Mutating a minibinder against a phage tail assembly protein

The target was a phage tail assembly protein from Roseovarius sp. HI0049, possibly just one domain of it.

Target sequence: MTKLKLEVPISHGGRTIRAVRIRRIPNRYIPKLCRAAEGDAFGFAEVAVALMTRLPEEVVGEFDAADFKRLALMLDRAIPKKLTTR

Starting binder, 93 residues: MSKEEILKKFDKLVKKVRKILAKSSEGEAQFIYINLRLNELVIPILFEDENHGDIIEEAIEILEDNVDNVEDKKKLKKVLKKFKKLEKKVRAS

The predicted pose of the binder on its target:
Amino acid sequence: MTKLKLEVPISHGGRTIRAVRIRRIPNRYIPKLCRAAEGDAFGFAEVAVALMTRLPEEVVGEFDAADFKRLALMLDRAIPKKLTTR
Amino acid sequence: MSKEEILKKFDKLVKKVRKILAKSSEGEAQFIYINLRLNELVIPILFEDENHGDIIEEAIEILEDNVDNVEDKKKLKKVLKKFKKLEKKVRAS
């Protein structure tokens, strides 16, 4: 399980978030990812990062731009892939 | 071409593919992963300043690998040609 330390800690709900856990997105969220894919790229990335980190989207919206970029570029490993041979 | 222009054109083409696949009378489930893979490629274009030609080439490969399995091959081949034109322009600039 991978942790990423934020360059810029953020505050949410009276707590300071200094690091986030990076997790694979479960298959049950495929419909949510597909709906987000209908919108713009930044919105899709926000939804996907929120799912990958298990954080609310409004928390993800508070990340420093450099931290969000690093997280978004990890999404290729977290988003569900088709596992069939076809 | 500017990064912003590349992003706009690439995302538009990805959305055209989504519309073509969504109109299939069968196989919506089999095409979900194609749409997700293509939309993932929009993300590195959004955040990276270089290698956009390589990202477009990957989209072309995904579509070429699947075009024969798509109900409306003719429409998909037209969009594929547009991806190839975009790649050529991006690599030339």

The site on the target comprised helical residues between I30 and A45 and between F68 and D76, together with the G39–D40 loop and a loop from I79 to L83. The starting binder approached it mainly with helix 2, while K15 and R18 reached over from helix 1. All structures and binding outcomes here were computed predictions, and none was measured. Each variant was made by mutating the current lead, the best binder so far, and was compared with it.

1. What R18->F, P44->I and F47->Q did, basically, was reduce predicted binding sharply. The variant could not be placed reliably on the target. In the starting binder, R18 had hydrogen-bonded to the backbone of target A37, P44 had grazed target L73, and F47 had rested against target F42, F68, K69 and A72. Phenylalanine cannot donate a side-chain hydrogen bond and glutamine is a polar substitute for an aromatic ring, so either may have hurt.

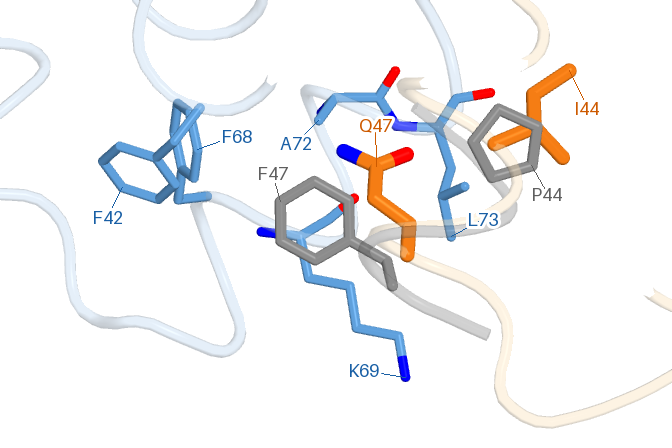
F47->Q and P44->I overlaid on the earlier pose near target F42, F68, K69, A72 and L73, with old side chains gray, new ones orange and target residues blue. These views use one predicted model apiece and draw its polar contacts as dashes; some don't hold up in repeat predictions, and the text doesn't count them.

2. V42->F and L46->K vs. the current lead: much weaker predicted binding. No dependable pose emerged. Binder V42 and L46 had both leaned on target A41, with L46 also reaching target F42. A bulky ring and a charged amine may both have been awkward on this nonpolar patch.

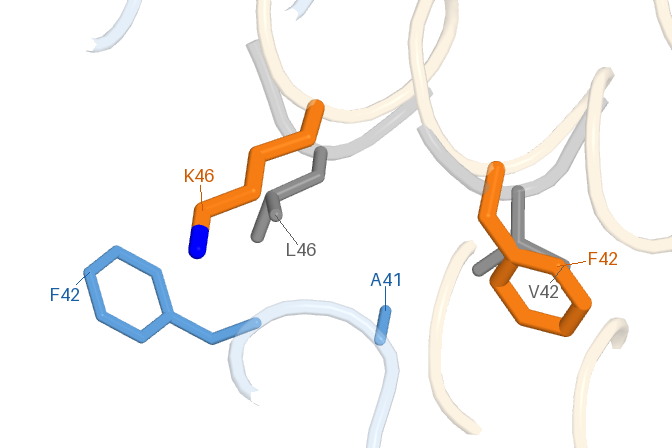
L46->K and V42->F overlaid on the earlier pose near target A41 and F42.

3. Predicted binding under N39->M and E40->M was essentially preserved. Binder M39 lay against target A37 and F44, as the asparagine had. M40 gave up a salt bridge to target K81, kept contact with I79, and reached target F44 and L75. New nonpolar contact may have offset the lost charge pair. The starting binder remained the current lead.

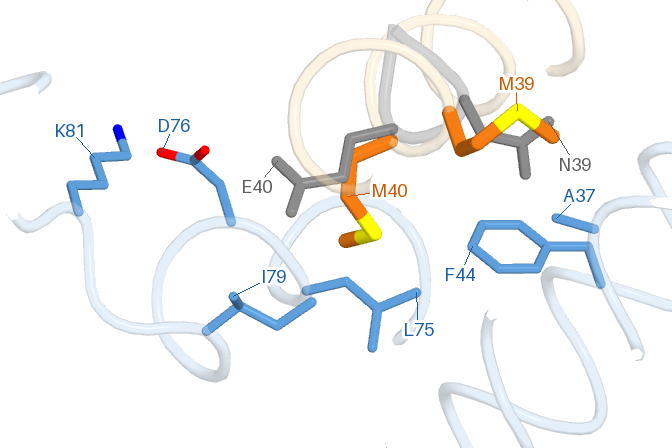
E40->M and N39->M with target A37, F44, L75, I79 and K81.

4. Following N39->M and E40->L, predicted binding was enhanced. Binder M39 again met target A37 and F44. L40 traded the salt bridge for a seat against target L75, D76 and I79, and binder A29 picked up target L83. Only position 40 differed from variant 3, so leucine outperformed methionine there, perhaps because its compact, less flexible side chain fitted better. Both mutations were carried forward in the new current lead.

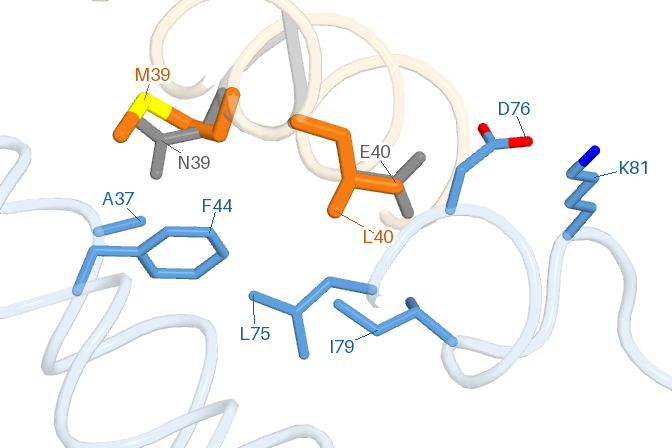
E40->L and N39->M with target A37, F44, L75, D76 and I79.

5. What L36->H, L40->V and I43->Y did was cut predicted binding severely. The binder's position became uncertain. In the current lead, L36 had contacted target I30, F44 and I79, and I43 had nestled against target F44, A45 and A72. The mutations made this hydrophobic stripe more polar at 36, shorter at 40 and bulkier at 43, any of which could have spoiled the fit.

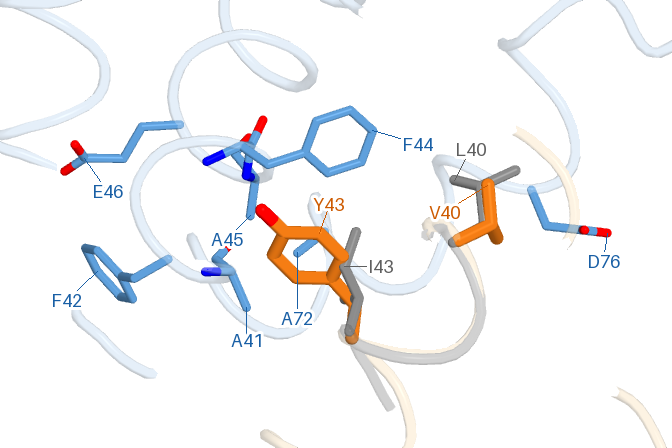
I43->Y and L40->V overlaid on the earlier pose near target F42, F44, A45, A72 and D76.

6. A29->R, I43->T and F47->L vs. the current lead: far weaker in the prediction. There was no trustworthy complex to inspect. Arginine put a long, charged side chain where alanine had touched target L83. Threonine and leucine offered less nonpolar surface around target A72, which binder I43 and F47 had shared, and that loss may have contributed.

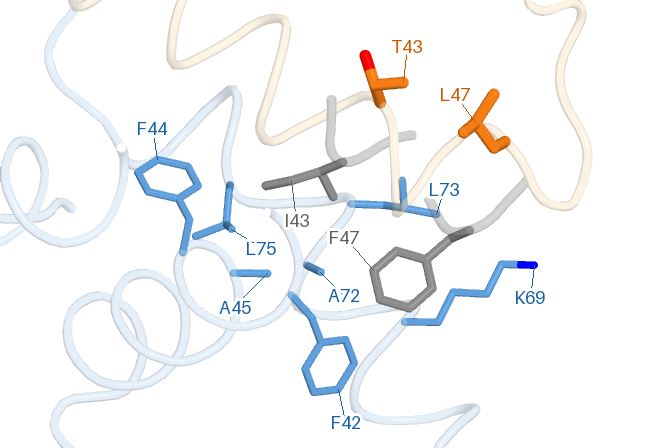
F47->L and I43->T overlaid on the earlier pose near target F42, F44, A45, K69 and A72.

7. Modelled binding under R18->A and L46->W was impaired. Binder R18 had formed a salt bridge with target E38 in the current lead, whereas A18 made no lasting contact. W46 touched target A41 and F42 just as leucine had, but binder F47 lost target F42. The missing polar link or crowding by the larger ring could explain the decline.

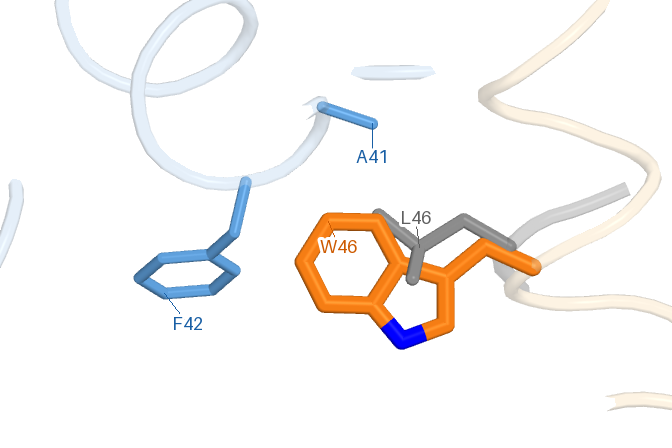
L46->W with target A41 and F42.

8. Following L36->H and F47->M, predicted binding was greatly reduced. No convincing pose was found. Histidine again brought polar nitrogens toward target I30, F44 and I79, while methionine replaced the flat ring beside target F68 with a flexible chain. Both plausibly loosened the hydrophobic packing.

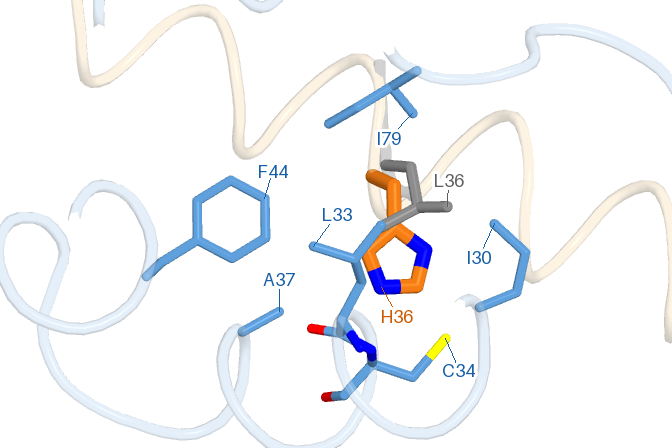
L36->H overlaid on the earlier pose near target I30, L33, F44 and I79.

9. The effect of L36->S and I43->T was to lower predicted binding steeply. The variant had no well-defined placement. Both original side chains had lain against target F44, and both replacements were smaller and carried a hydroxyl group. That would probably leave gaps, along with polar groups lacking good partners.

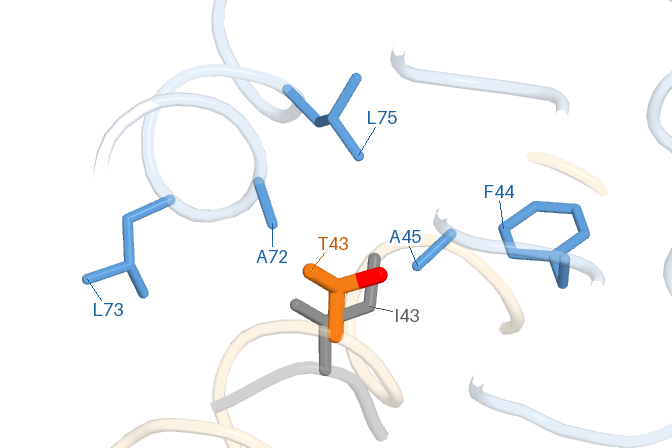
I43->T with target F44, A45 and A72.

10. Q30->L and I43->V vs. the current lead: weaker computed binding. Binder position 30 made no persistent target contact before or after. V43 kept target F44 and A72 but no longer reached A45, and binder A29 lost target L83. Valine is one carbon shorter than isoleucine, so the fit at 43 may have been exacting, although an indirect effect of Q30->L could not be excluded.

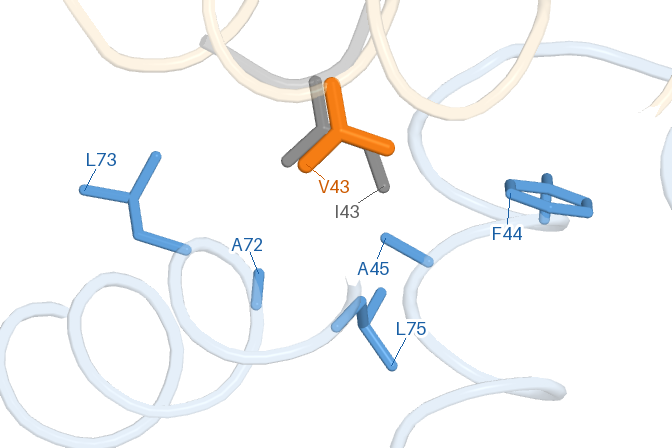
I43->V with target F44, A45 and A72.

11. Predicted binding under R18->N, Y33->M and I43->M was badly impaired. The pose could not be established. Binder Y33 had hydrogen-bonded to target N27 and spread along the target loop from P80 to L83. Methionine lacked both its ring and its hydroxyl, while the other mutations removed the charge facing target E38 and the branched shape at 43. Their separate effects remained unknown.

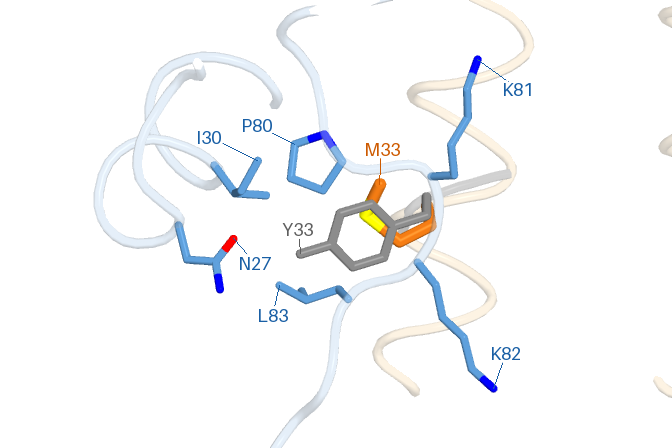
Y33->M with target N27, P80, K81, K82 and L83.

12. Following A29->E and I43->K, predicted binding was reduced. Here too the placement was unreliable. Each mutation put a charge where the binder had met nonpolar residues: target L83 at position 29, and target F44, A45 and A72 at position 43. Shedding water from a charged group without gaining a partner is costly, which may have been the problem.

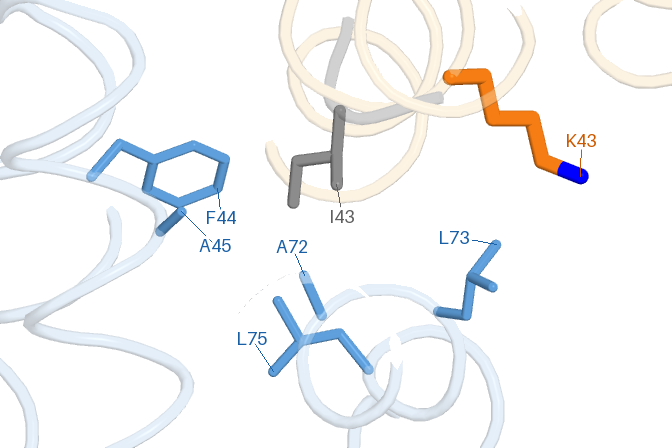
I43->K with target F44, A45 and A72.

13. What K15->M, N35->S and V42->F did was weaken predicted binding drastically. No credible pose remained. Methionine could not reproduce the hydrogen bond from binder K15 to the backbone of target G39, whereas binder N35 had had no regular contact to lose. V42->F also appeared in variant 2, strengthening the suspicion that there was little room beside target A41.

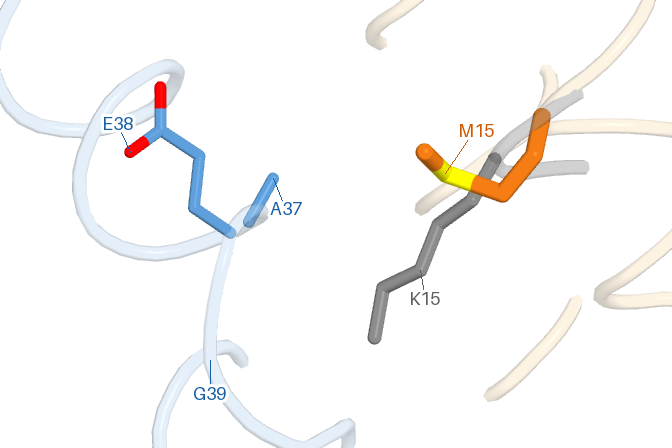
K15->M with target A37, E38 and G39.

14. R18->Q and V42->A vs. the current lead: much stronger predicted binding. Binder Q18 exchanged the salt bridge with target E38 for a hydrogen bond to the backbone of target A37, and A42 only brushed target A41. Binder K15 gained a hydrogen bond to the A37 backbone and contact with E38. Binder L36 reached target C34, although F47 lost target F42. The smaller side chains may have let the helices settle more favorably, but neither was tested alone. This variant became the current lead.

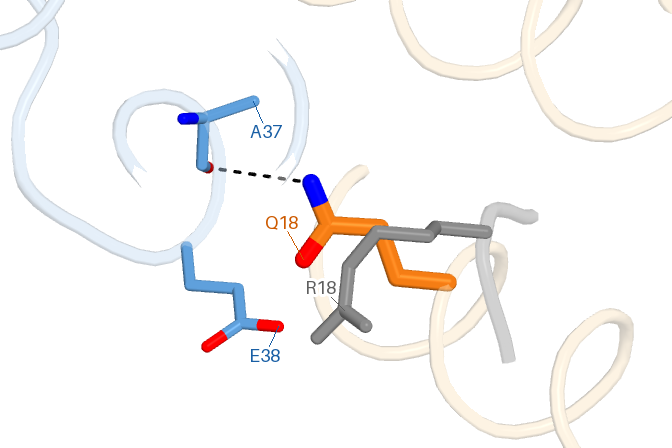
R18->Q with target A37 and E38.

15. Computed binding under K15->R, L40->A and F47->R was severely impaired. The complex was too uncertain to interpret. Alanine would have left largely empty the space binder L40 had filled against target F44, L75, D76 and I79. Arginine at 47 would have brought positive charge near target K69, and at 15 it may not have matched lysine's backbone hydrogen bonds.

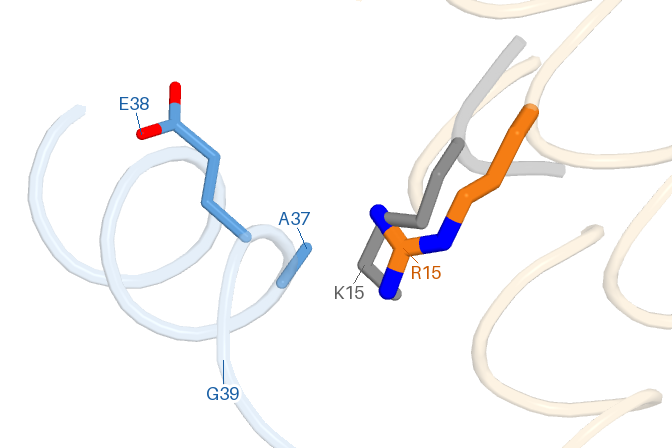
K15->R with target A37, E38 and G39.

16. Following L36->F and L40->Y, predicted binding fell a long way. The variant found no reliable pose. Binder L36 had fitted against target I30, L33, C34 and F44, with L40 one helical turn along. Neighboring aromatic rings may simply have been too large here, suggesting that shape mattered as well as hydrophobicity.

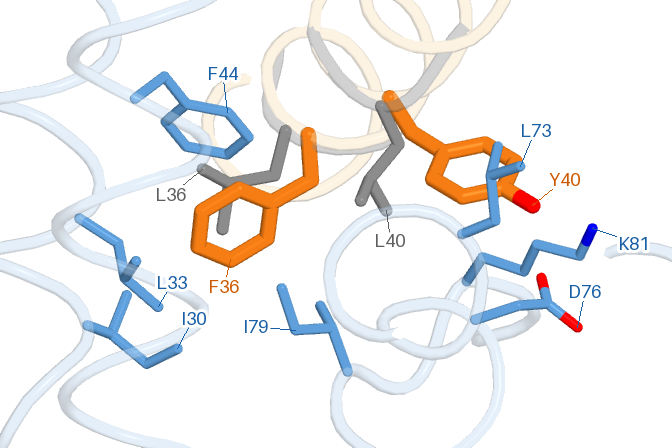
L36->F and L40->Y with target I30, L33, F44, D76 and I79.

17. What Q18->E, M39->I and I43->L did, basically, was cause a large loss of predicted binding. The binding position was left unresolved. Charged glutamate could not donate glutamine's hydrogen bond to the target A37 backbone and may have been repelled by target E38. The other mutations preserved hydrophobicity but changed the branching against target F44, so even these conservative swaps could have contributed.

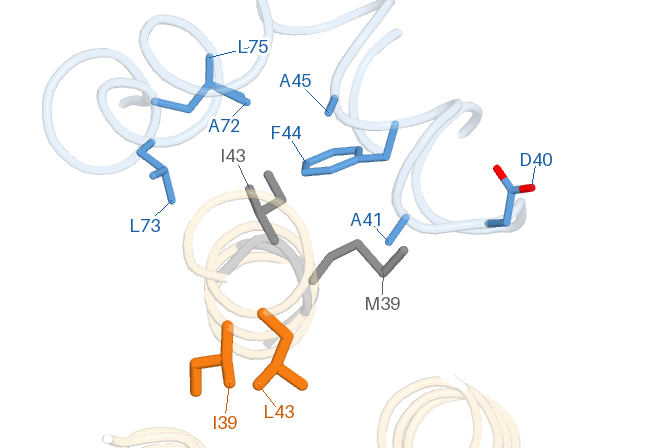
I43->L and M39->I overlaid on the earlier pose near target A41, F44, A45 and A72.

18. K15->V and Y33->Q vs. the current lead: far weaker modelled binding. Binder V15 lost lysine's hydrogen bonds to the backbone of target A37 and G39, and its contact with E38. Q33 hydrogen-bonded to the backbone of target P80 and K81 and still touched K81 and L83, but lost tyrosine's packing against P80 and K82 and its bond to the K82 backbone. The new hydrogen bonds apparently did not offset the combined losses.

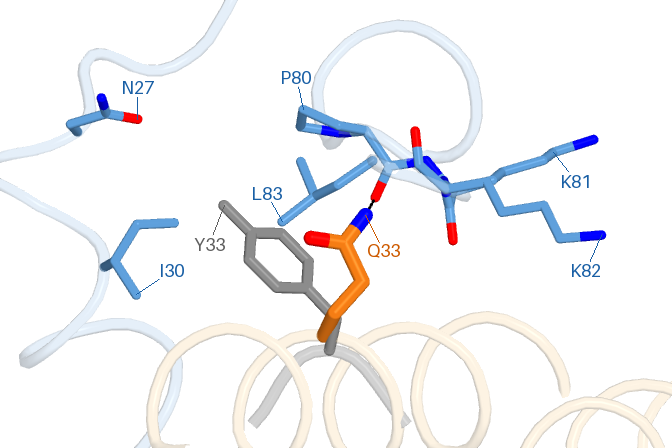
Y33->Q with target P80, K81, K82 and L83.

19. Predicted binding under G27->A, Y33->F and P44->R was improved. Binder F33 gave up the hydrogen bond to target K82 and contact with L83, but stayed against P80, K81 and K82 and reached target I30. Binder L36 gained target I79 while losing I30 and C34. In the binder, loop position 27 remained without stable target contact, and R44 skimmed target L73 as proline had. The contacts did not clearly explain the gain; replacing proline within a helix, or a flexible glycine, may have steadied the binder itself. All three mutations were kept.

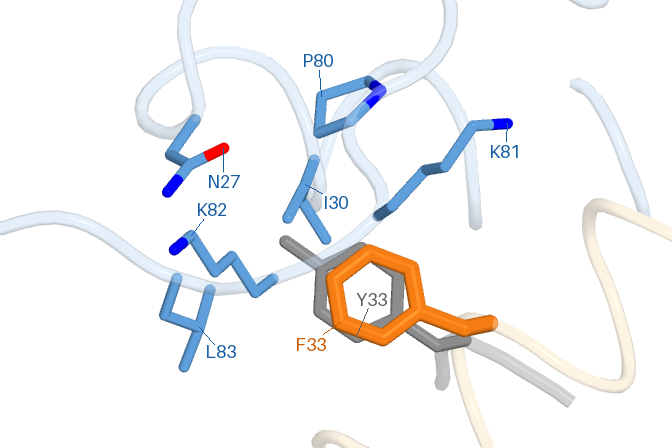
Y33->F with target I30, P80, K81 and K82.

Variant 19 was the best design overall, with a confidently modelled interface and far stronger predicted binding than the starting binder. It carried R18->Q, G27->A, Y33->F, N39->M, E40->L, V42->A and P44->R.

Final binder: MSKEEILKKFDKLVKKVQKILAKSSEAEAQFIFINLRLMLLAIRILFEDENHGDIIEEAIEILEDNVDNVEDKKKLKKVLKKFKKLEKKVRAS

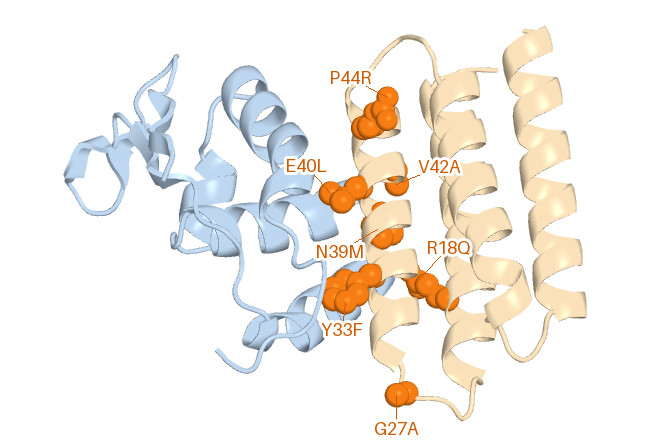
The whole final complex, with the target pale blue, the binder pale orange and side chains that differ from the start as orange spheres.

For this target, the predictions favored a closely fitted hydrophobic face on binder helix 2. At its center, L36, M39 and I43 surrounded target F44, and L40 lay against target L75, D76 and I79, where leucine did better than methionine. Toward one end, binder L46 covered target A41 and F42, and F47 met target F68, K69 and A72. Toward the other, an aromatic ring at 33 lined the target loop from P80 to K82, supported by binder I32 against target I30 and C34 and a small A29 against target L83.

On helix 1, the predictions favored hydrogen-bond donors directed at the target backbone: K15 toward A37 and G39, and Q18 toward A37. The salt bridges from binder positions 18 and 40 were dispensable. The best design also had alanine at 42 and no proline at 44.

They disfavored polar or charged groups at binder positions 36, 43, 46 and 47, aromatic bulk at 36, 40 and 42, and shortened side chains at 40. Every variant that replaced K15, L36, I43 or F47 lost predicted binding. Because mutations always came in groups, these preferences were inferences from recurring patterns, and they remain to be tested by experiment.